# A nanobody on the helix, loop and strand surface of an acetyltransferase

The nanobody in this run covers a mixed surface on a GCN5-related N-acetyltransferase from Dethiosulfovibrio. Short stretches of helix, a glycine-rich loop and neighbouring strands come together there, placing aromatic and aliphatic side chains close to several basic ones. All structures here are predictions, and every verdict on binding is computed from them rather than measured.

Target sequence: MFKNLKDVSEETRLKLLRWRNSPSVASKMLNSKEITLEEHLFWVRRVVQDVTKNILVAFYDDIPVGIISFRGIDIENQHAEWGFYIGEDKYRGRGLGSFMLREIIRIGFCEFKLRRLYTSVLSTNEKAIAMYVRYGFRIEGCWREHLFRDGKPVDIYWMGMLNTEKRADLS

Starting nanobody: EVQLQASGGGLVQAGGSLRLSCAASRSISKLFSLGWYRQAPGKQRELVASIVLKDYLDYPDSVKGRFAISRDNAENTVYLQMNSLKPEDTAVYYCNTLTPRAEEFWGQGTQVTVSS

In silico complex, binder last:
Amino acid sequence: MFKNLKDVSEETRLKLLRWRNSPSVASKMLNSKEITLEEHLFWVRRVVQDVTKNILVAFYDDIPVGIISFRGIDIENQHAEWGFYIGEDKYRGRGLGSFMLREIIRIGFCEFKLRRLYTSVLSTNEKAIAMYVRYGFRIEGCWREHLFRDGKPVDIYWMGMLNTEKRADLS
Amino acid sequence: EVQLQASGGGLVQAGGSLRLSCAASRSISKLFSLGWYRQAPGKQRELVASIVLKDYLDYPDSVKGRFAISRDNAENTVYLQMNSLKPEDTAVYYCNTLTPRAEEFWGQGTQVTVSS
């Protein structure tokens, strides 16, 4: 079950901060810098008021397990950027990522009525790239050496999918 | 605490089928995930089938269409139906559960050997 960020408890909002600052989540983000509580609370207030963004928290019963984000939602041009992460390490490797990506695709194409979804991914995140390709995303561009991490430059891949390209089992 | 007992492994010819069972010591109806994993000699353990968030089934491409996970909540048992078996499916197969509070439990493995 998904709940909008504006509708979740304060405890859940604080848990999102701990997830975001965890090494396994932060290391895969374009911005790996630690987020302070004050920065996080300010971000929550801004994002719940921003019509171009939609942040959804995934729950199993009453326990939050991950987050889906849409940003740059453009109703006129019918596209949005997406992202997700799984909150705890123990929830990974069990099929939750596949479920969340299927829900991103369904929400973006069926609920938001978009024609195009896109995302960015670190070139070093081979598992994510393989998953996105499997679900119909294609590499559309590369920001060469956009980041510098652990003494090495890192490329950013941009991947996109059109509604007409979605797998039949994703509706 | 959940105790898991996997069974049903054995030797089978390529193209054949096996059905694995995993009996749980208590209810499986409220678990976050139920899964089958395998580990071949010298390789890392990998997921081969899961039921996550109650009813979502997930399979890697290597087994999709050939393997099917199911469960019987009344019997507290998880199954893996393996069809069209290939020599590369040879491995020790483990069942696993995760509670909503991230408590993980593993069963003892059952050997599956697929001869060419």

Residues are numbered sequentially along each chain, with no antibody numbering scheme. In the starting model, the binder's CDR1 lies along target Tyr60, CDR2 meets the helix bearing Ser98 and Phe99, and CDR3 reaches Lys90 and Tyr91. Residues from all three loops and the framework surround target Arg94. Each design carries one mutation and is compared with the working design, the best one up to that point.

## Arg94 and the hydrophobic patch beside it

The Asn96Phe variant's predicted affinity sinks far below that of the working design, which is still the starting nanobody. Binder Asn96, in CDR3, hydrogen-bonds to target Arg94. Phenylalanine cannot make that bond and needs much more room, and the variant has no reliably modelled placement on the target. Either the lost bond or the added bulk could be responsible. Asn96 stays.

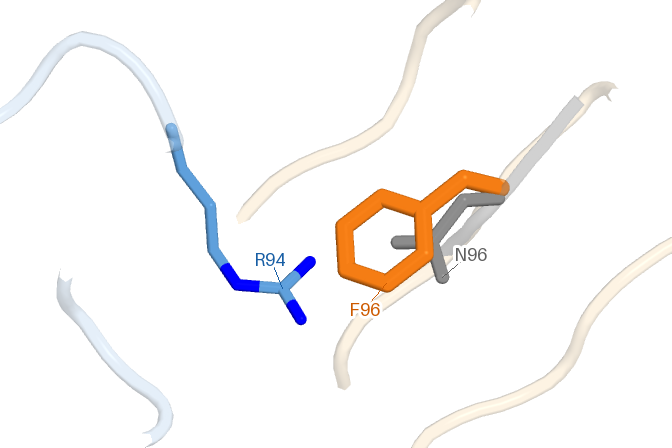
Asn96Phe near target Arg94, with the variant laid onto the earlier design's pose; in the close-ups the old side chain is gray, the new one orange and target residues blue. The close-ups each come from a single predicted structure, whose polar contacts are dashed; the text follows the consensus of the predictions, so the two can differ.

With Phe32Trp, the binder is predicted to bind the target far less readily. Binder Phe32, in CDR1, rests against target Tyr60, Val65, Tyr91 and Leu96, a hydrophobic patch well suited to a phenyl ring. Tryptophan is also aromatic, yet the model can no longer place the binder with confidence. The larger indole may not fit among these neighbours, and the mutation is dropped.

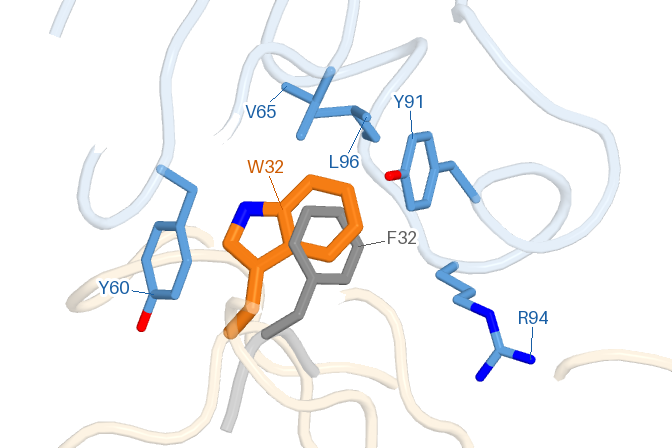
Phe32Trp with target Tyr60, Val65, Tyr91, Arg94 and Leu96.

The next design, Phe32Val, is also expected to bind far more weakly than the working design. Valine keeps the position hydrophobic, but it is short and branches right next to the backbone. No trustworthy complex emerges, so its contacts cannot be read. It probably fails to reach across the patch that phenylalanine spans, which suggests that size and shape matter along with hydrophobicity. Phe32 is retained.

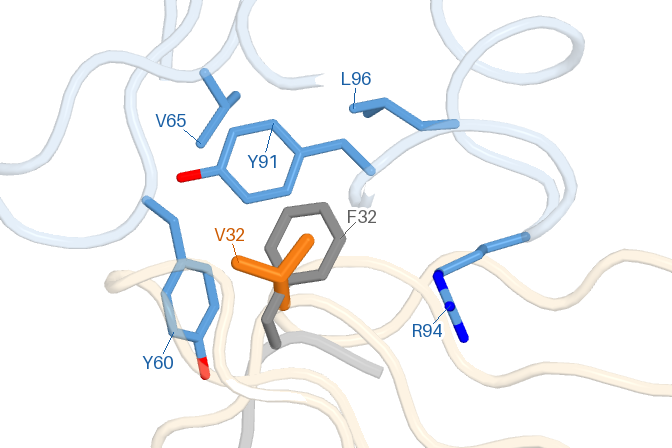
Phe32Val with target Tyr60, Val65, Tyr91, Arg94 and Leu96.

## CDR2 against the Ser98 helix

For Asp58Arg, predicted binding goes down sharply. Binder Asp58, in CDR2, lies against target Gly95 and hydrogen-bonds to Ser98. With arginine there, the binder's position becomes uncertain. The mutation brings a long, positively charged side chain to a surface that already carries Arg94, Arg102 and Arg134, so repulsion is a plausible cause. It is not carried forward.

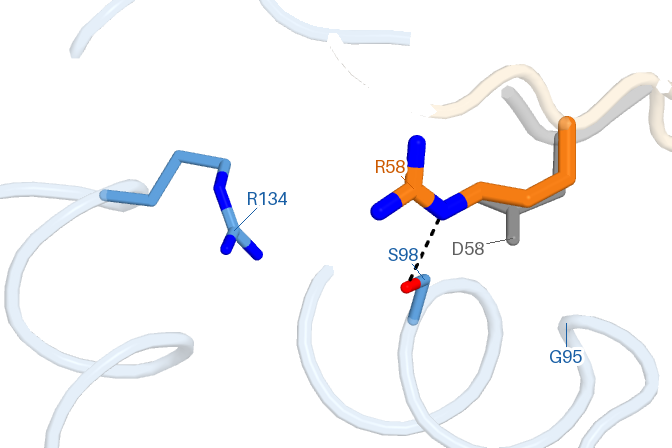
Asp58Arg with target Gly95, Ser98 and Arg134.

In silico, Asp58Phe should raise affinity for the target by a large margin. The aspartate's hydrogen bond to target Ser98 disappears, and the phenyl ring lies against both Gly95 and Ser98. Glycine has no side chain, so it leaves a flat stretch of backbone that a ring can cover. Nearby, binder Tyr56 takes up a hydrogen bond to Ser98 and binder Val52 comes against Arg94.

There are costs too: binder Ser33 loses its close packing with Arg94, and binder Ala102 loses a backbone hydrogen bond to Lys90. Taken with the arginine result, this suggests that position 58 needs no negative charge and benefits from a flat, neutral surface. Asp58Phe becomes the working design.

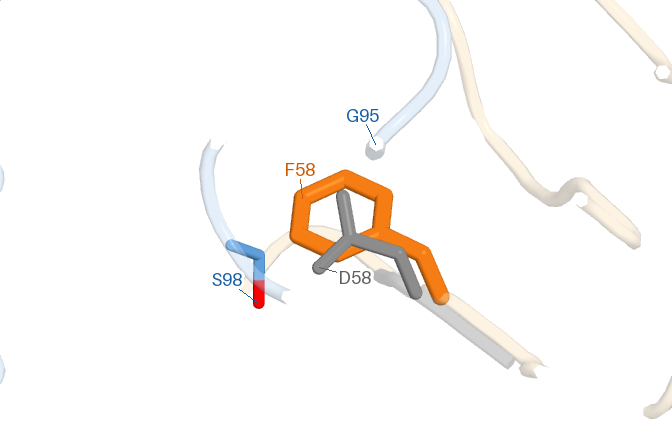
Asp58Phe with target Gly95 and Ser98.

## CDR1 and CDR3 around Tyr60 and Lys90

In this binder, Pro100Thr greatly reduces predicted binding. Binder Pro100, in CDR3, sits against target Tyr60 while its backbone hydrogen-bonds to Tyr91. The threonine variant yields no dependable binding geometry. Proline both restricts the backbone and offers a nonpolar ring to aromatic neighbours, so threonine may loosen the loop as well as weaken the contact. Pro100 remains.

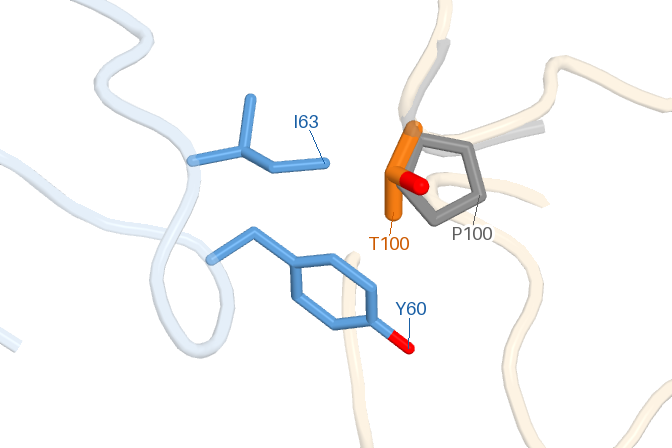
Pro100Thr with target Tyr60 and Ile63, the variant laid onto the earlier design's pose.

The Ser29Phe variant's predicted affinity rises above that of the working design. Binder position 29, in CDR1, only grazes target Tyr60, whether it holds serine or phenylalanine. The contact that changes is elsewhere, as binder Ser33 settles back against Arg94. An indirect effect on the shape of CDR1 is possible, but the new ring's own contacts do not explain the gain. Ser29Phe joins Asp58Phe in the working design.

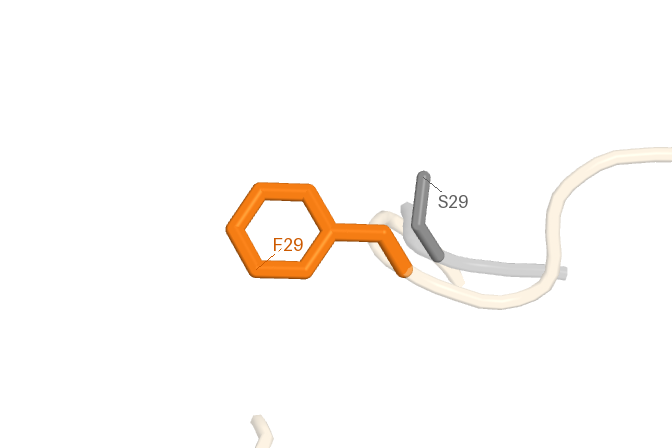
Ser29Phe, with no target residue close enough to be drawn.

With Ala102Thr, the binder is expected to bind the target more readily. Binder Ala102, in CDR3, touches only target Lys90, whereas threonine also reaches Glu88 and Tyr91. Its modest extra bulk probably fills space there, and its hydroxyl suits a partly charged setting. Elsewhere, binder Phe32 gains contact with Arg94, while framework Asp61 gives up its salt bridge to target Arg134. That salt bridge appears dispensable in this design, and Ala102Thr is added to the working design.

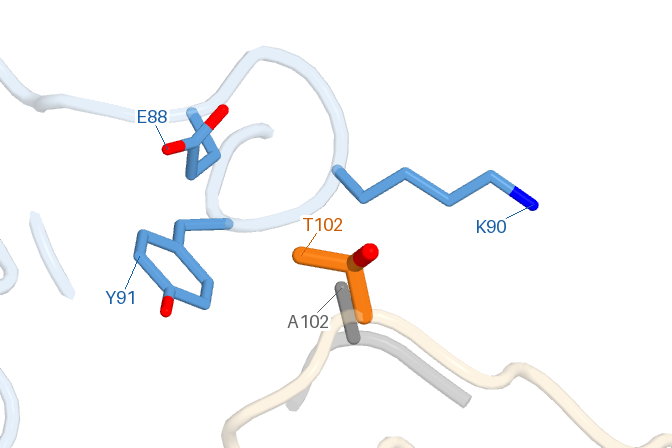
Ala102Thr with target Glu88, Lys90 and Tyr91.

The Leu31Trp design is modelled as binding more weakly than the working design. Binder Leu31, in CDR1, hydrogen-bonds to target Tyr60 through its backbone, and tryptophan keeps that bond without adding a contact. The contacts leave the decline unexplained, though the bulkier side chain might disturb the loop. Leu31 is kept.

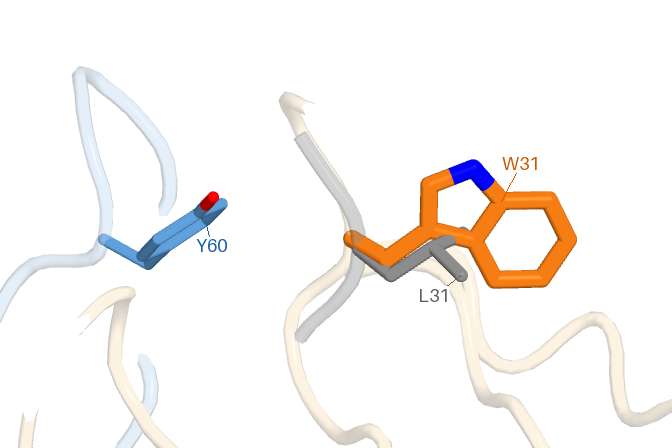
Leu31Trp with target Tyr60.

## The residues surrounding Arg94

For Ser50Leu, computed binding drops steeply. Binder Ser50, in CDR2, hydrogen-bonds to the backbone of target Arg94. Leucine has no hydroxyl and is considerably larger. The nanobody moves to a different pose, in which Leu50 merely brushes target Val133. The original arrangement probably depends on a small polar group that can approach the target's main chain closely. The working design is unchanged.

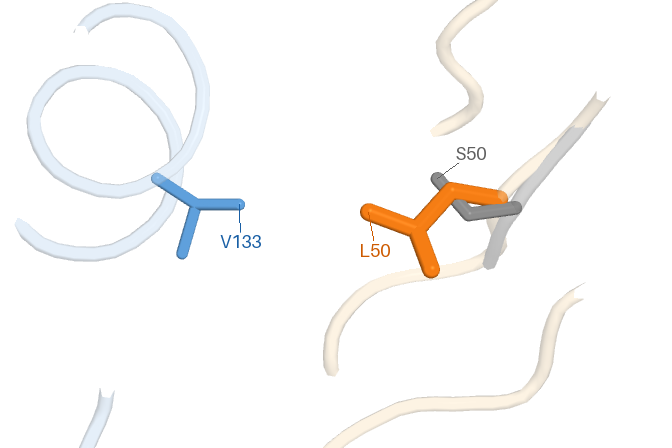
Ser50Leu with target Val133, the old binder laid onto the new pose.

In silico, Leu98Trp should lower affinity for the target substantially. Binder Leu98, in CDR3, nestles among target Lys90, Tyr91 and Arg94. Lysine and arginine have long hydrocarbon stems, so even these charged residues can offer a leucine nonpolar contact. With tryptophan, the prediction fails to settle on a credible complex, perhaps because the rigid double ring crowds the space. Leu98 stays.

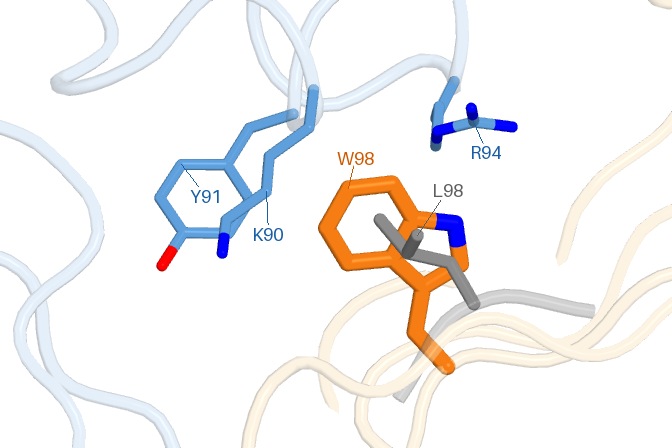
Leu98Trp with target Lys90, Tyr91 and Arg94.

## CDR1 along the Tyr60 strand

In this binder, Lys30Ile reduces predicted binding. Binder Lys30 hydrogen-bonds to target Tyr60 through its backbone, and isoleucine does the same. Further along the loop, binder Phe32 loses contact with Arg94. A side chain that branches next to the backbone could shift CDR1, but the contacts give no firm explanation. The mutation is set aside.

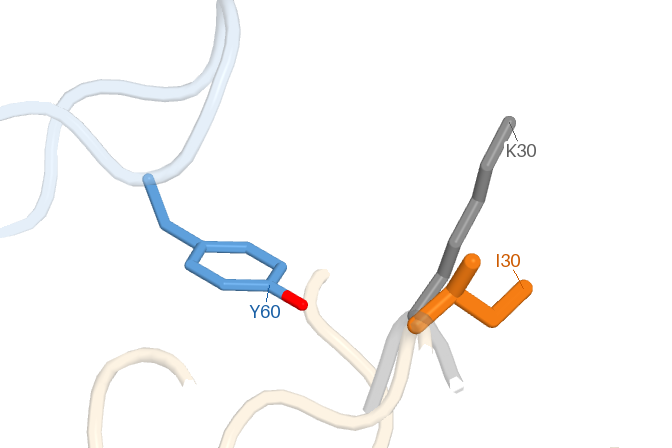
Lys30Ile with target Tyr60.

The Phe32Ser variant's affinity probably sinks far below that of the working design. Binder Phe32 now lies against target Val65, Tyr91, Arg94 and Leu96, whereas serine touches only Tyr60. Its neighbour Ser33 loses both its hydrogen bond and its packing with Arg94, and a new backbone hydrogen bond from binder Phe29 to Tyr60 does not make up the difference. A small polar side chain seems to leave the hydrophobic patch unfilled and let the loop slip. Phe32 is retained.

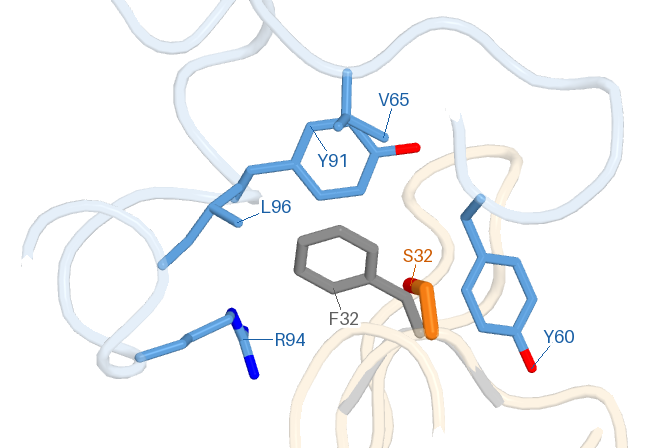
Phe32Ser with target Tyr60, Val65, Tyr91, Arg94 and Leu96.

With Lys30Trp, the binder is predicted to bind the target about as before. The backbone hydrogen bond to target Tyr60 persists, and binder Phe32 trades its contact with Arg94 for one with Tyr60. Since tryptophan is tolerated, neither lysine's charge nor the contact between Phe32 and Arg94 looks essential. The decline with isoleucine may instead reflect its particular shape. With no gain, Lys30 stays.

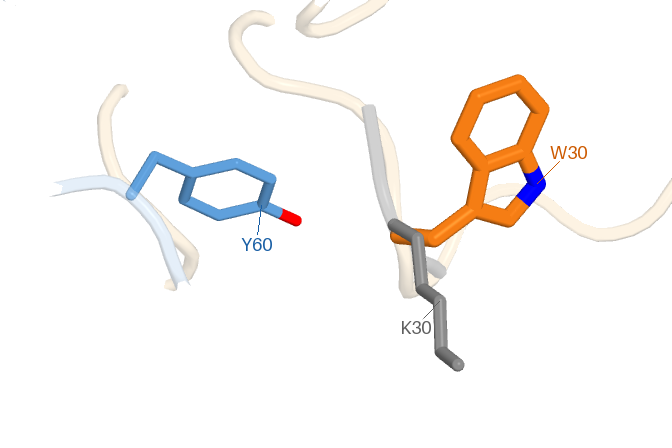
Lys30Trp with target Tyr60.

The Phe32Met design is expected to bind about as strongly as the working design. Methionine lies against target Tyr60 and Tyr91, giving up phenylalanine's contacts with Val65, Arg94 and Leu96, and binder Ser33 no longer packs closely with Arg94. These losses would not suggest a level result. Methionine is, however, hydrophobic, flexible and fairly close to phenylalanine in size, which may let it fill the site where valine, serine and tryptophan do not. The working design keeps Phe32.

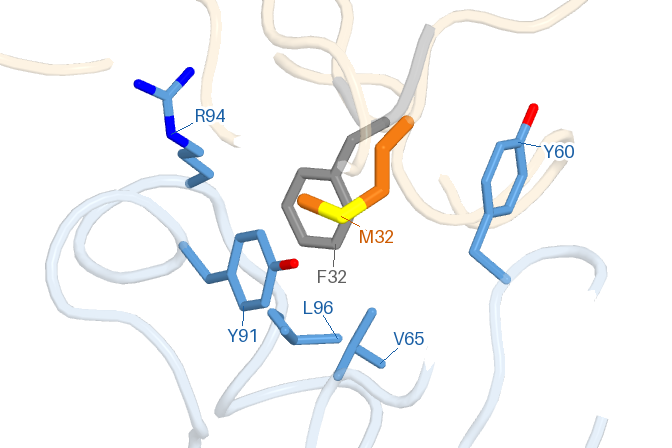
Phe32Met with target Tyr60, Val65, Tyr91, Arg94 and Leu96.

## CDR2 at the Arg94 backbone

For Ser50Lys, predicted binding goes down by a wide margin. Binder Ser50's hydrogen bond to the backbone of target Arg94 is lost, and the nanobody adopts another pose, with Lys50 only skimming target Val133. Lysine can donate hydrogen bonds, but it is long and would bring positive charge close to Arg94. Because neutral leucine also displaces the binder, excess size or loss of the well-placed hydroxyl is the likelier shared cause. Ser50 is kept.

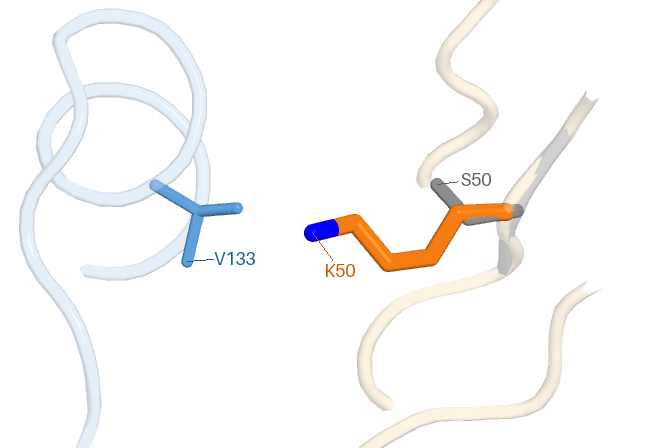
Ser50Lys with target Val133, the old binder laid onto the new pose.

## What this surface favors

The best design overall is Ser29Phe + Asp58Phe + Ala102Thr. Its interface is modelled with confidence, and it is predicted to bind far better than the starting nanobody.

Final nanobody: EVQLQASGGGLVQAGGSLRLSCAASRSIFKLFSLGWYRQAPGKQRELVASIVLKDYLFYPDSVKGRFAISRDNAENTVYLQMNSLKPEDTAVYYCNTLTPRTEEFWGQGTQVTVSS

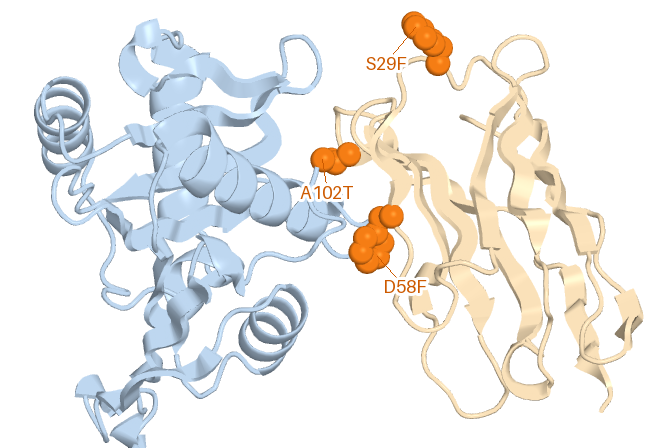
The whole final complex, with the target pale blue, the binder pale orange and the side chains that differ from the start as orange spheres.

The predictions favor a binder that surrounds target Arg94 with compact polar groups. Binder Ser33 and Asn96 hydrogen-bond to it, Ser50 bonds to its backbone, and Glu104 forms salt bridges with it and with Lys90. Of these, positions 50 and 96 were varied, and neither tolerates the larger replacements tried.

Around that polar centre, the predictions favor nonpolar side chains of matching size: phenylalanine or methionine at binder position 32, leucine at 98 and proline at 100. The largest gain comes from phenylalanine at 58, over target Gly95 and Ser98. Threonine at 102 extends contact to Glu88 and Tyr91, and phenylalanine at 29 helps for reasons that remain unclear. Positions 30 and 31 hold target Tyr60 through their backbones and gain nothing from the side chains tried.

The changes to avoid are tryptophan at 31, 32 or 98, small side chains at 32, isoleucine at 30, threonine at 100, added bulk at 50 or 96, and positive charge at 50 or 58, which face an already basic part of the target.